# Tuning a minibinder against HupH

The starting design is a 74-residue minibinder that lays its β-sheet against the HupH hydrogenase expression protein C-terminal domain-containing protein from Chromatiaceae. All structures and effects on binding here are a prediction model's presumably sensible guesses, not measurements.

Target sequence: MTSLSDIPVLAPRGEPLPGESPVVSAVLNQVMELLAQFLASGTAAALDLRRVPRMDAATYQQLKDALSTGEVTATVAADVRVEISETQYPGVWWVTHRNERGDIVTELIEVTEVPAILKSHVADMRAGLQRLEQALALPSSREGTPAPA

Starting design: GFVLPDGEVIRASLAREGDTVYVLAFINPDYEYYVDENGNIDEEELRSKLREAVKKEYPDYKSFDIDFVEYYEQ

Predicted structure:
Amino acid sequence: MTSLSDIPVLAPRGEPLPGESPVVSAVLNQVMELLAQFLASGTAAALDLRRVPRMDAATYQQLKDALSTGEVTATVAADVRVEISETQYPGVWWVTHRNERGDIVTELIEVTEVPAILKSHVADMRAGLQRLEQALALPSSREGTPAPA
Amino acid sequence: GFVLPDGEVIRASLAREGDTVYVLAFINPDYEYYVDENGNIDEEELRSKLREAVKKEYPDYKSFDIDFVEYYEQ
């Protein structure tokens, strides 16, 4: 005979699972709400994990384990290194900014199709175009565009 | 979300443990909630109003632990 303890029980609203930090439950509920908001309106959002109160090492690890990993990772290598990992929930991203010493200076959960830092800015794209135009002009720079000096 | 006494809505998540209600309220710093004399968000006023709302919902609890987490829309 199957005991009632073998049957999944829907947790009461607002109560964390046994052993789960209330902070983890709260963050996961907010992530769910932000994902629902994105699906309804297209509004992207990010949570600042560095400002979550009572985020001790065990709570941090519990949250990280709960979100787990998905299929996509990316790295932006600049003065600040940014590590991006999709969680097991598509559209929910764990984003870590590290300084040159390797210290975490910002850590976010970003809810969006593609994290904003991965999008090229128009100003950077213009600079890239200028570099490409100059590279192509080296064999012959006679296309009627005067080169300054 | 909770409706504050002034009718404004704030997103919050609750957890209950022992005699305490833990409230994690999610604020967007670009929104105006309650402002102090310098025009900054008055977190103490916001905490007080949120505690009032949560107390009404959970009158049998002894303690209410209100904290804020920032979020940003893009």

Binder S13, A15, Y22, L24 and F26 face the target helix carrying P22, A26 and Q30. Binder D65, D67 and E70 form salt bridges with target R54 or R51, while the backbone of binder E70, Y72 and Q74 hydrogen-bonds to target D48, A46 and A44. Each mutant is compared with the baseline, the best design so far.

## E73Q

Binder E73, in the C-terminal loop, rests against target T43. What happens when it becomes a neutral glutamine?

Prediction: Predicted affinity falls, and the starting design stays the baseline. The mutant cannot be placed reliably on the target, so its contacts offer no explanation.

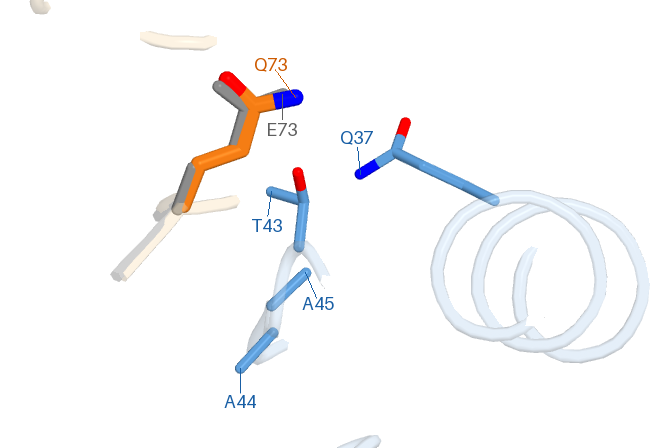
E73Q near target Q37, T43, A44 and A45, with the old side chain gray, the new one orange and target residues blue. Throughout, dashed lines are the polar contacts of just the one model drawn; the description keeps to bonds found in a majority of the models.

## R16K

Binder R16, on strand 3, has no steady partner on the target. How does lysine compare?

Prediction: Predicted affinity holds level, and the mutation is not kept. The pose shifts, but lysine finds no lasting contact either, which probably explains the tie.

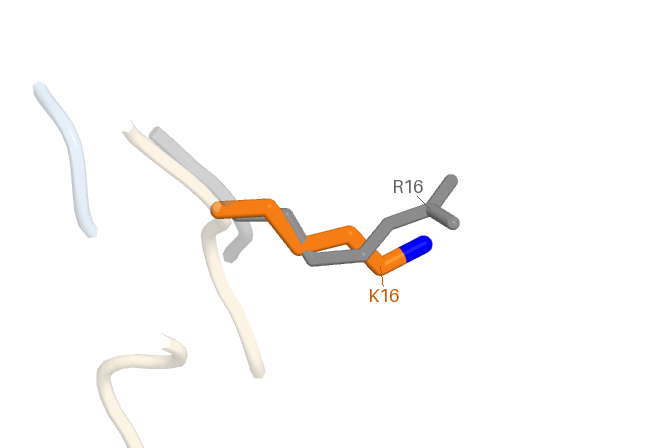
R16K, with the old binder laid onto the new pose and no target residue close enough to draw.

## E73K

What if lysine reverses the charge of binder E73, beside target T43?

Prediction: The mutant falls in predicted affinity and is dropped. Its position on the target is too uncertain to reveal a cause.

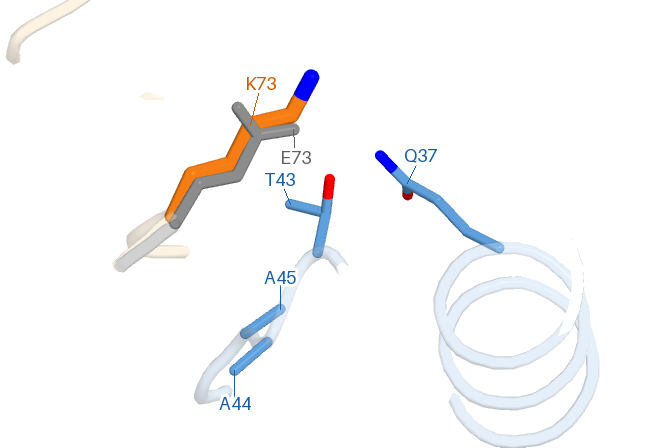
E73K with target Q37, T43, A44 and A45.

## E73M

How does hydrophobic methionine fare where binder E73 meets target T43?

Prediction: Predicted affinity falls, so glutamate stays. No dependable pose emerges to show how methionine would pack.

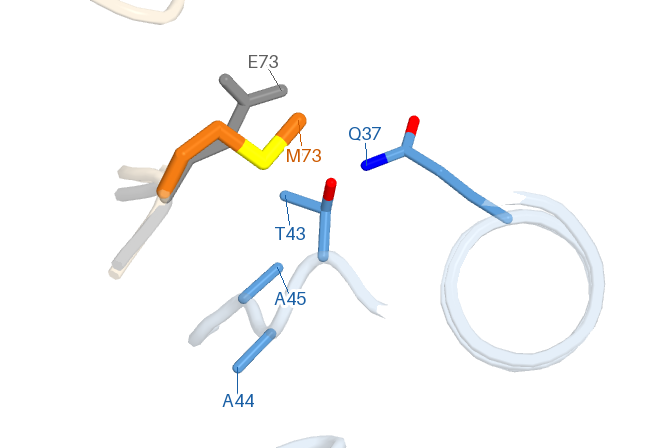
E73M with target Q37, T43, A44 and A45.

## Q74V

The binder's terminal Q74 touches target A44 and shares a backbone hydrogen bond with it. What does valine do here?

Prediction: Predicted affinity is about the same, and the baseline stands. In a shifted pose, valine keeps both interactions and also reaches target A45. The backbone bond may matter more than the side chain.

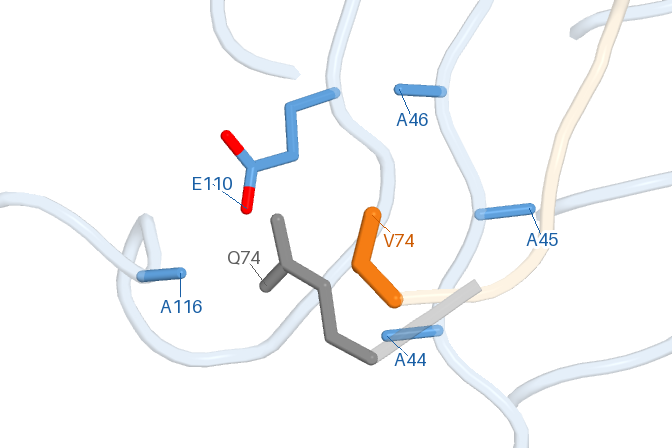
Q74V with target A44, A45, A46 and E110.

## E70A

Binder E70, on strand 5, forms a salt bridge with target R51 and a backbone bond with the like-charged target D48. What follows from trimming it to alanine?

Prediction: There is no clear change in predicted affinity, and E70 stays. The pose shifts, with alanine keeping the backbone bond and packing against target R51. Losing the salt bridge may be offset by losing the repulsion from target D48.

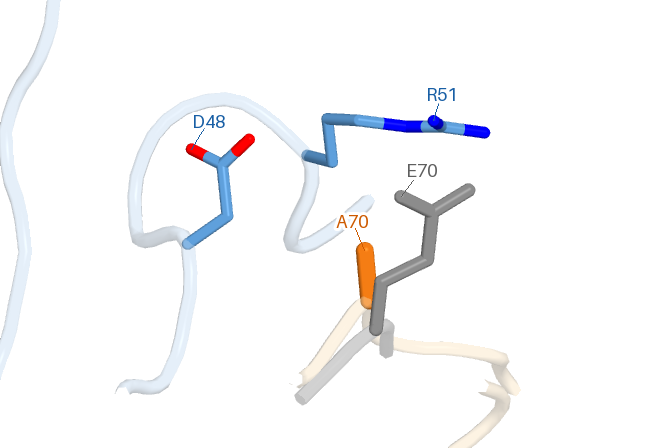
E70A with target D48 and R51.

## Y72I

Binder Y72, in the terminal loop, holds target A46 through a backbone hydrogen bond. Does isoleucine make a difference?

Prediction: Predicted affinity stays steady, leaving the baseline in place. That bond survives, as expected of one that needs no particular side chain. Elsewhere, binder E70 loses its backbone bond to target D48, and binder R16 gains one to target G14.

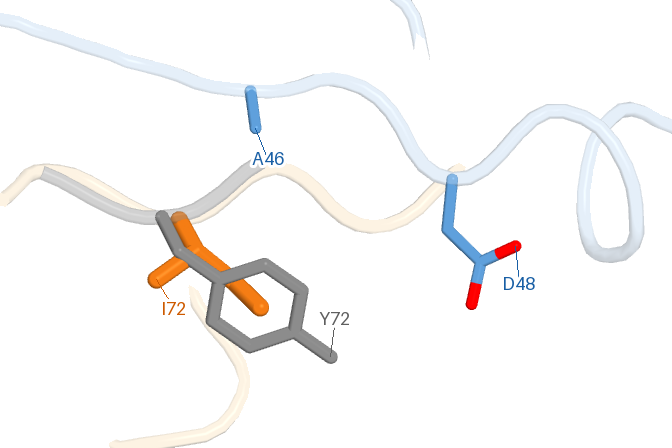
Y72I with target A46 and D48.

## E73R

What comes of putting a long, positive arginine in place of binder E73, against target T43?

Prediction: A fall in predicted affinity rules this mutant out. Its placement is unreliable, leaving the reason open.

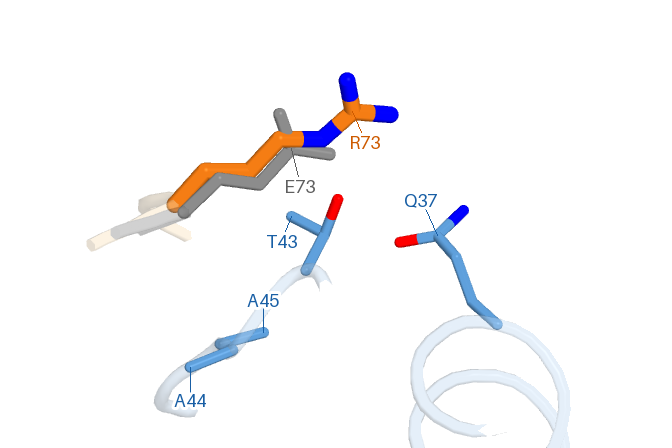
E73R with target Q37, T43, A44 and A45.

## D67M

Binder D67, on strand 5, touches target P53 and pairs with the charge of target R54. How does methionine perform?

Prediction: Predicted affinity is essentially unchanged, and D67 stays. Methionine gives up the salt bridge and nestles against target V23 and P53, so nonpolar packing plausibly makes up the loss.

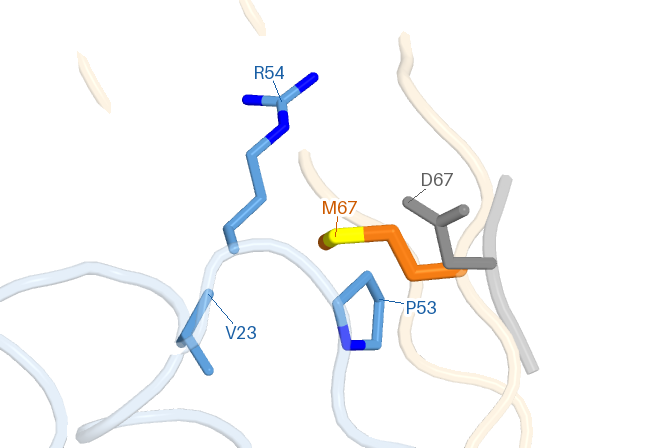
D67M with target V23, P53 and R54.

## E73P

Proline restricts the backbone. What is its effect in place of binder E73, next to target T43?

Prediction: Predicted affinity falls, and the mutation is discarded. Proline might distort the loop between its backbone-bonded neighbours, but there is no trustworthy pose to confirm this.

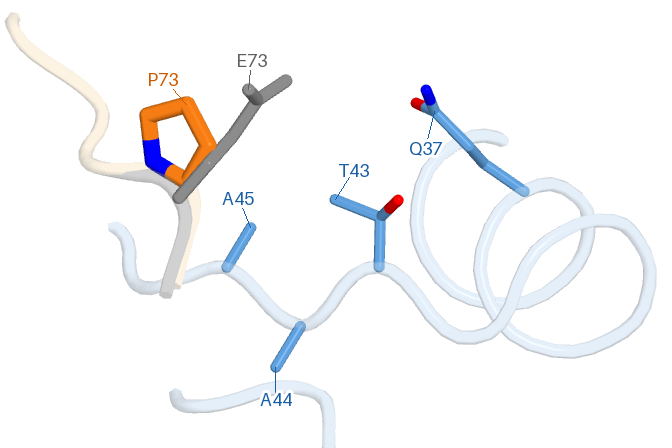
E73P with target Q37, T43, A44 and A45.

## E73S

What if binder E73, lying on target T43, shrinks to a small, polar serine?

Prediction: Predicted affinity holds, though the baseline is retained. Serine only grazes target T43, A44 and A45. The shifted binder gains packing on target L34 and E110 but loses a hydrogen bond to target Q37 and a salt bridge to target R54. Negative charge thus seems dispensable at binder position 73, and a small, polar residue may allow an adjustment that the other replacements do not.

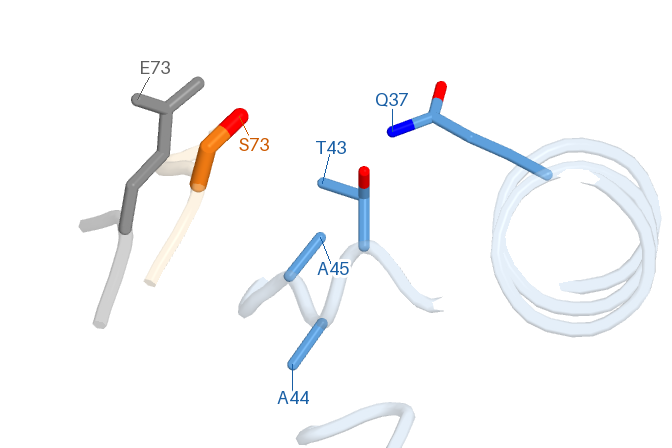
E73S with target Q37, T43, A44 and A45.

## Y72S

Binder Y72 bonds to the backbone of target A46. What happens when its bulky side chain gives way to serine?

Prediction: The mutant matches the baseline in predicted affinity and is not adopted. The backbone bond persists, as with isoleucine, suggesting that the ring contributes little.

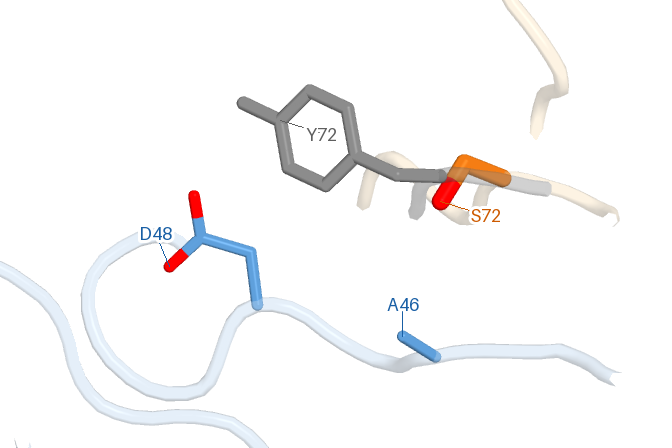
Y72S with target A46 and D48.

## S13L

Binder S13, on strand 3, sits against A26 of the target helix. What does the larger leucine do?

Prediction: Predicted affinity remains level, so the baseline stands. Leucine contacts target P12 as well as A26, but the pose shifts, breaking the links from binder R11 to target Q37 and from binder D67 to target R54. Gains and losses may cancel.

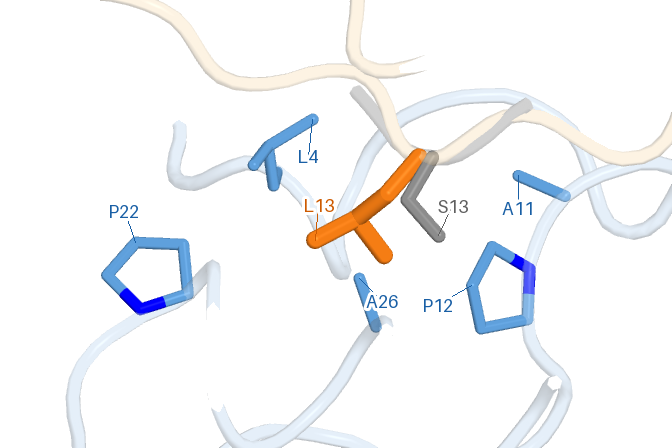
S13L with target A11, P12, P22 and A26, the old binder laid onto the new pose.

## R11Y

Binder R11, in a loop, hydrogen-bonds to target Q37. How does an aromatic tyrosine compare?

Prediction: Predicted affinity rises sharply, and R11Y becomes the baseline. Tyrosine merely brushes target Q30, too little to explain the gain, which may come from the binder resettling. Binder V69 and Y71 now pack against target P53 and L34, and binder E17 takes over from D67 in bridging to target R54. Binder E70 loses both its backbone bond and its like-charge encounter with target D48.

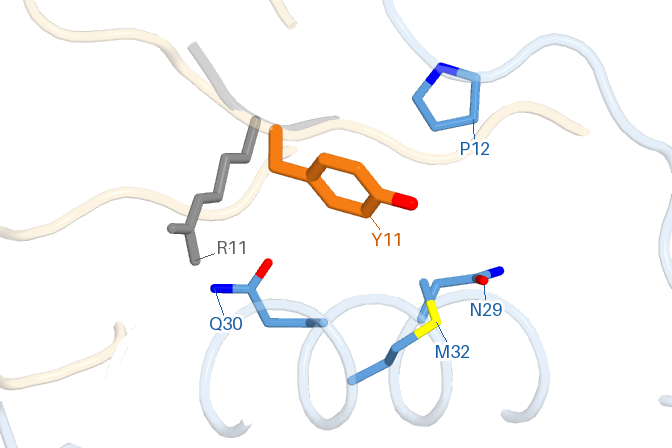
R11Y with target P12, N29, Q30 and M32, the old binder laid onto the new pose.

## L14P

In this baseline, binder L14 on strand 3 touches target A11. What does proline do in this strand?

Prediction: Predicted affinity rises, making R11Y/L14P the baseline. Proline lies against target R13, and a shift in pose brings binder Y11 onto target E33 and binder F26 onto target V27. Although proline often disrupts strands, here it may help seat these rings on the helix.

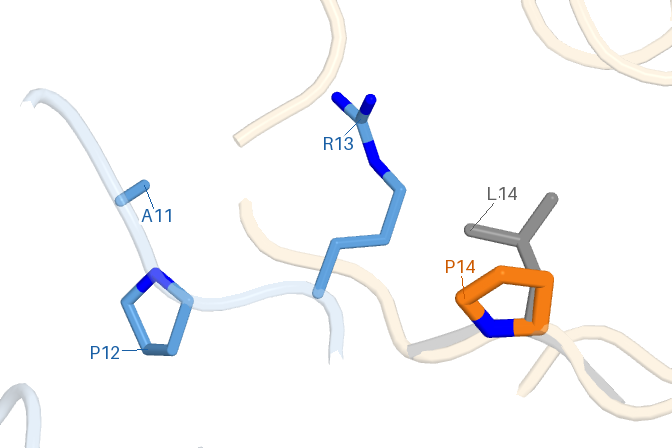
L14P with target A11, P12 and R13.

## F26T

Binder F26, on strand 4, lies among target A26, V27, Q30 and L47. What results from a smaller, polar threonine?

Prediction: Predicted affinity falls steeply, so F26 stays. Threonine touches and hydrogen-bonds to target Q30 but loses the ring's other partners. The pose shifts, and binder V69 and Y71 leave target P53 and L34. A hydrogen bond apparently cannot replace the ring's coverage of this largely nonpolar patch.

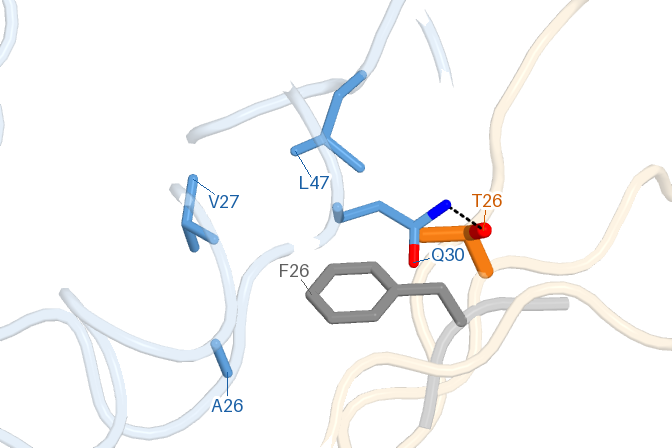
F26T with target A26, V27, Q30 and L47.

## Q74L

Binder Q74 still touches target A44 and bonds to its backbone. Does leucine change anything?

Prediction: Predicted affinity hardly moves, and Q74 stays. Leucine keeps both interactions and spreads over target A45, A46 and E110. As with valine, extra packing seems to count for little, perhaps because chain ends are mobile.

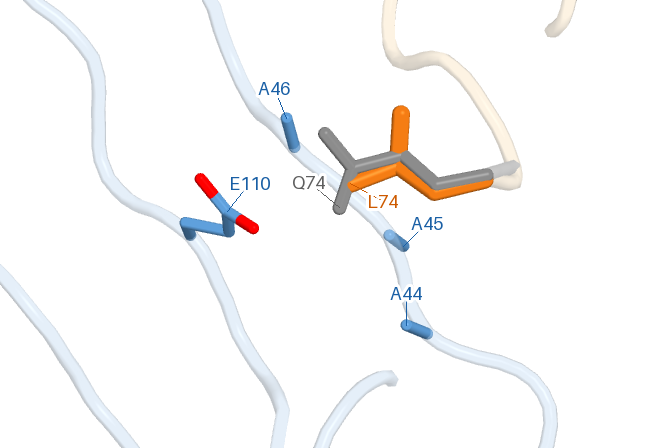
Q74L with target A44, A45, A46 and E110.

## S13Y

Binder S13 still contacts target A26. What happens with tyrosine at this strand position?

Prediction: A rise in predicted affinity makes R11Y/S13Y/L14P the baseline. Tyrosine lies along target A26, N29 and Q30 and hydrogen-bonds to Q30, against which binder Y11 now also packs. A broad ring with a hydroxyl probably suits this partly polar surface, though leucine was tried in an earlier baseline and is not directly comparable.

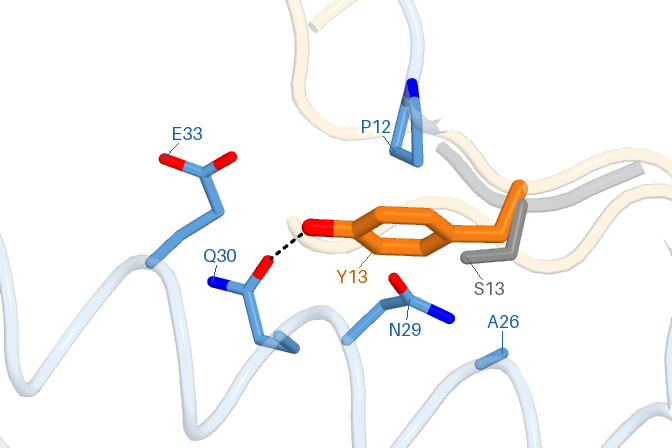
S13Y with target A26, N29, Q30 and E33.

## R16G

Binder R16, on strand 3, now forms a salt bridge with target E15. What is the effect of glycine?

Prediction: Predicted affinity falls a long way, and R16 is retained. Glycine makes no lasting contact, and as the pose shifts, binder Y58 loses its hydrogen bond to target E15 and binder E17 leaves target P22. The lost charge pair and a looser strand may both contribute. The earlier tie with lysine fits, since that mutation kept the charge and had no bridge to break.

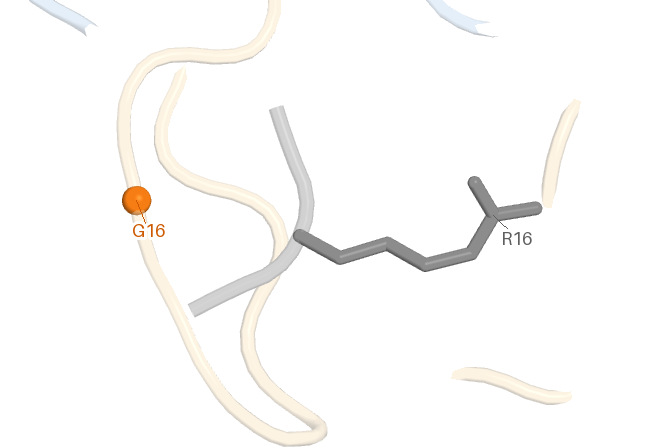
R16G, with the old binder laid onto the new pose and no target residue close enough to draw.

## What this target wants from a binder

The best design is R11Y/S13Y/L14P, with a confidently modelled interface and a predicted affinity far above that of the start.

Final design: GFVLPDGEVIYAYPAREGDTVYVLAFINPDYEYYVDENGNIDEEELRSKLREAVKKEYPDYKSFDIDFVEYYEQ

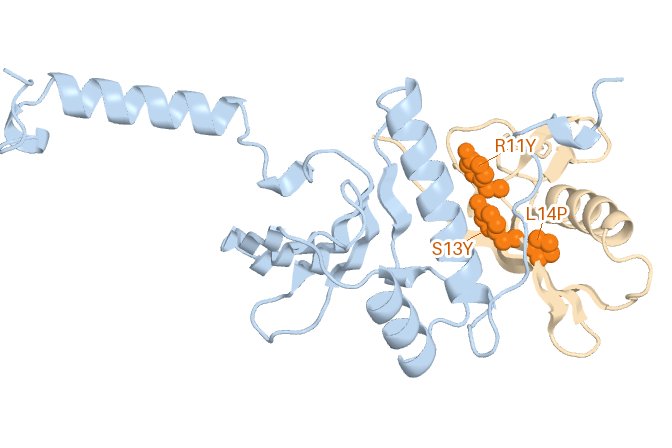
The final complex, with the target pale blue, the binder pale orange and side chains that differ from the start as orange spheres.

The predictions favor aromatic side chains along the target helix: tyrosines at binder positions 11 and 13 against the polar stretch of target N29, Q30 and E33, and phenylalanine at binder position 26 over target A26, V27 and L47. In this setting they also favor proline at binder position 14 and arginine at 16, opposite target E15. Binder E17 pairs with target R54, although its own contribution is untested.

Binder positions 72 and 74 hold the target through backbone bonds and tolerate the side chains tried, with no predicted reward for extra packing at 74. Between them, position 73 does best with glutamate or serine. The predictions argue against glutamine, lysine, methionine, arginine or proline there, and most strongly against threonine at binder position 26 or glycine at 16.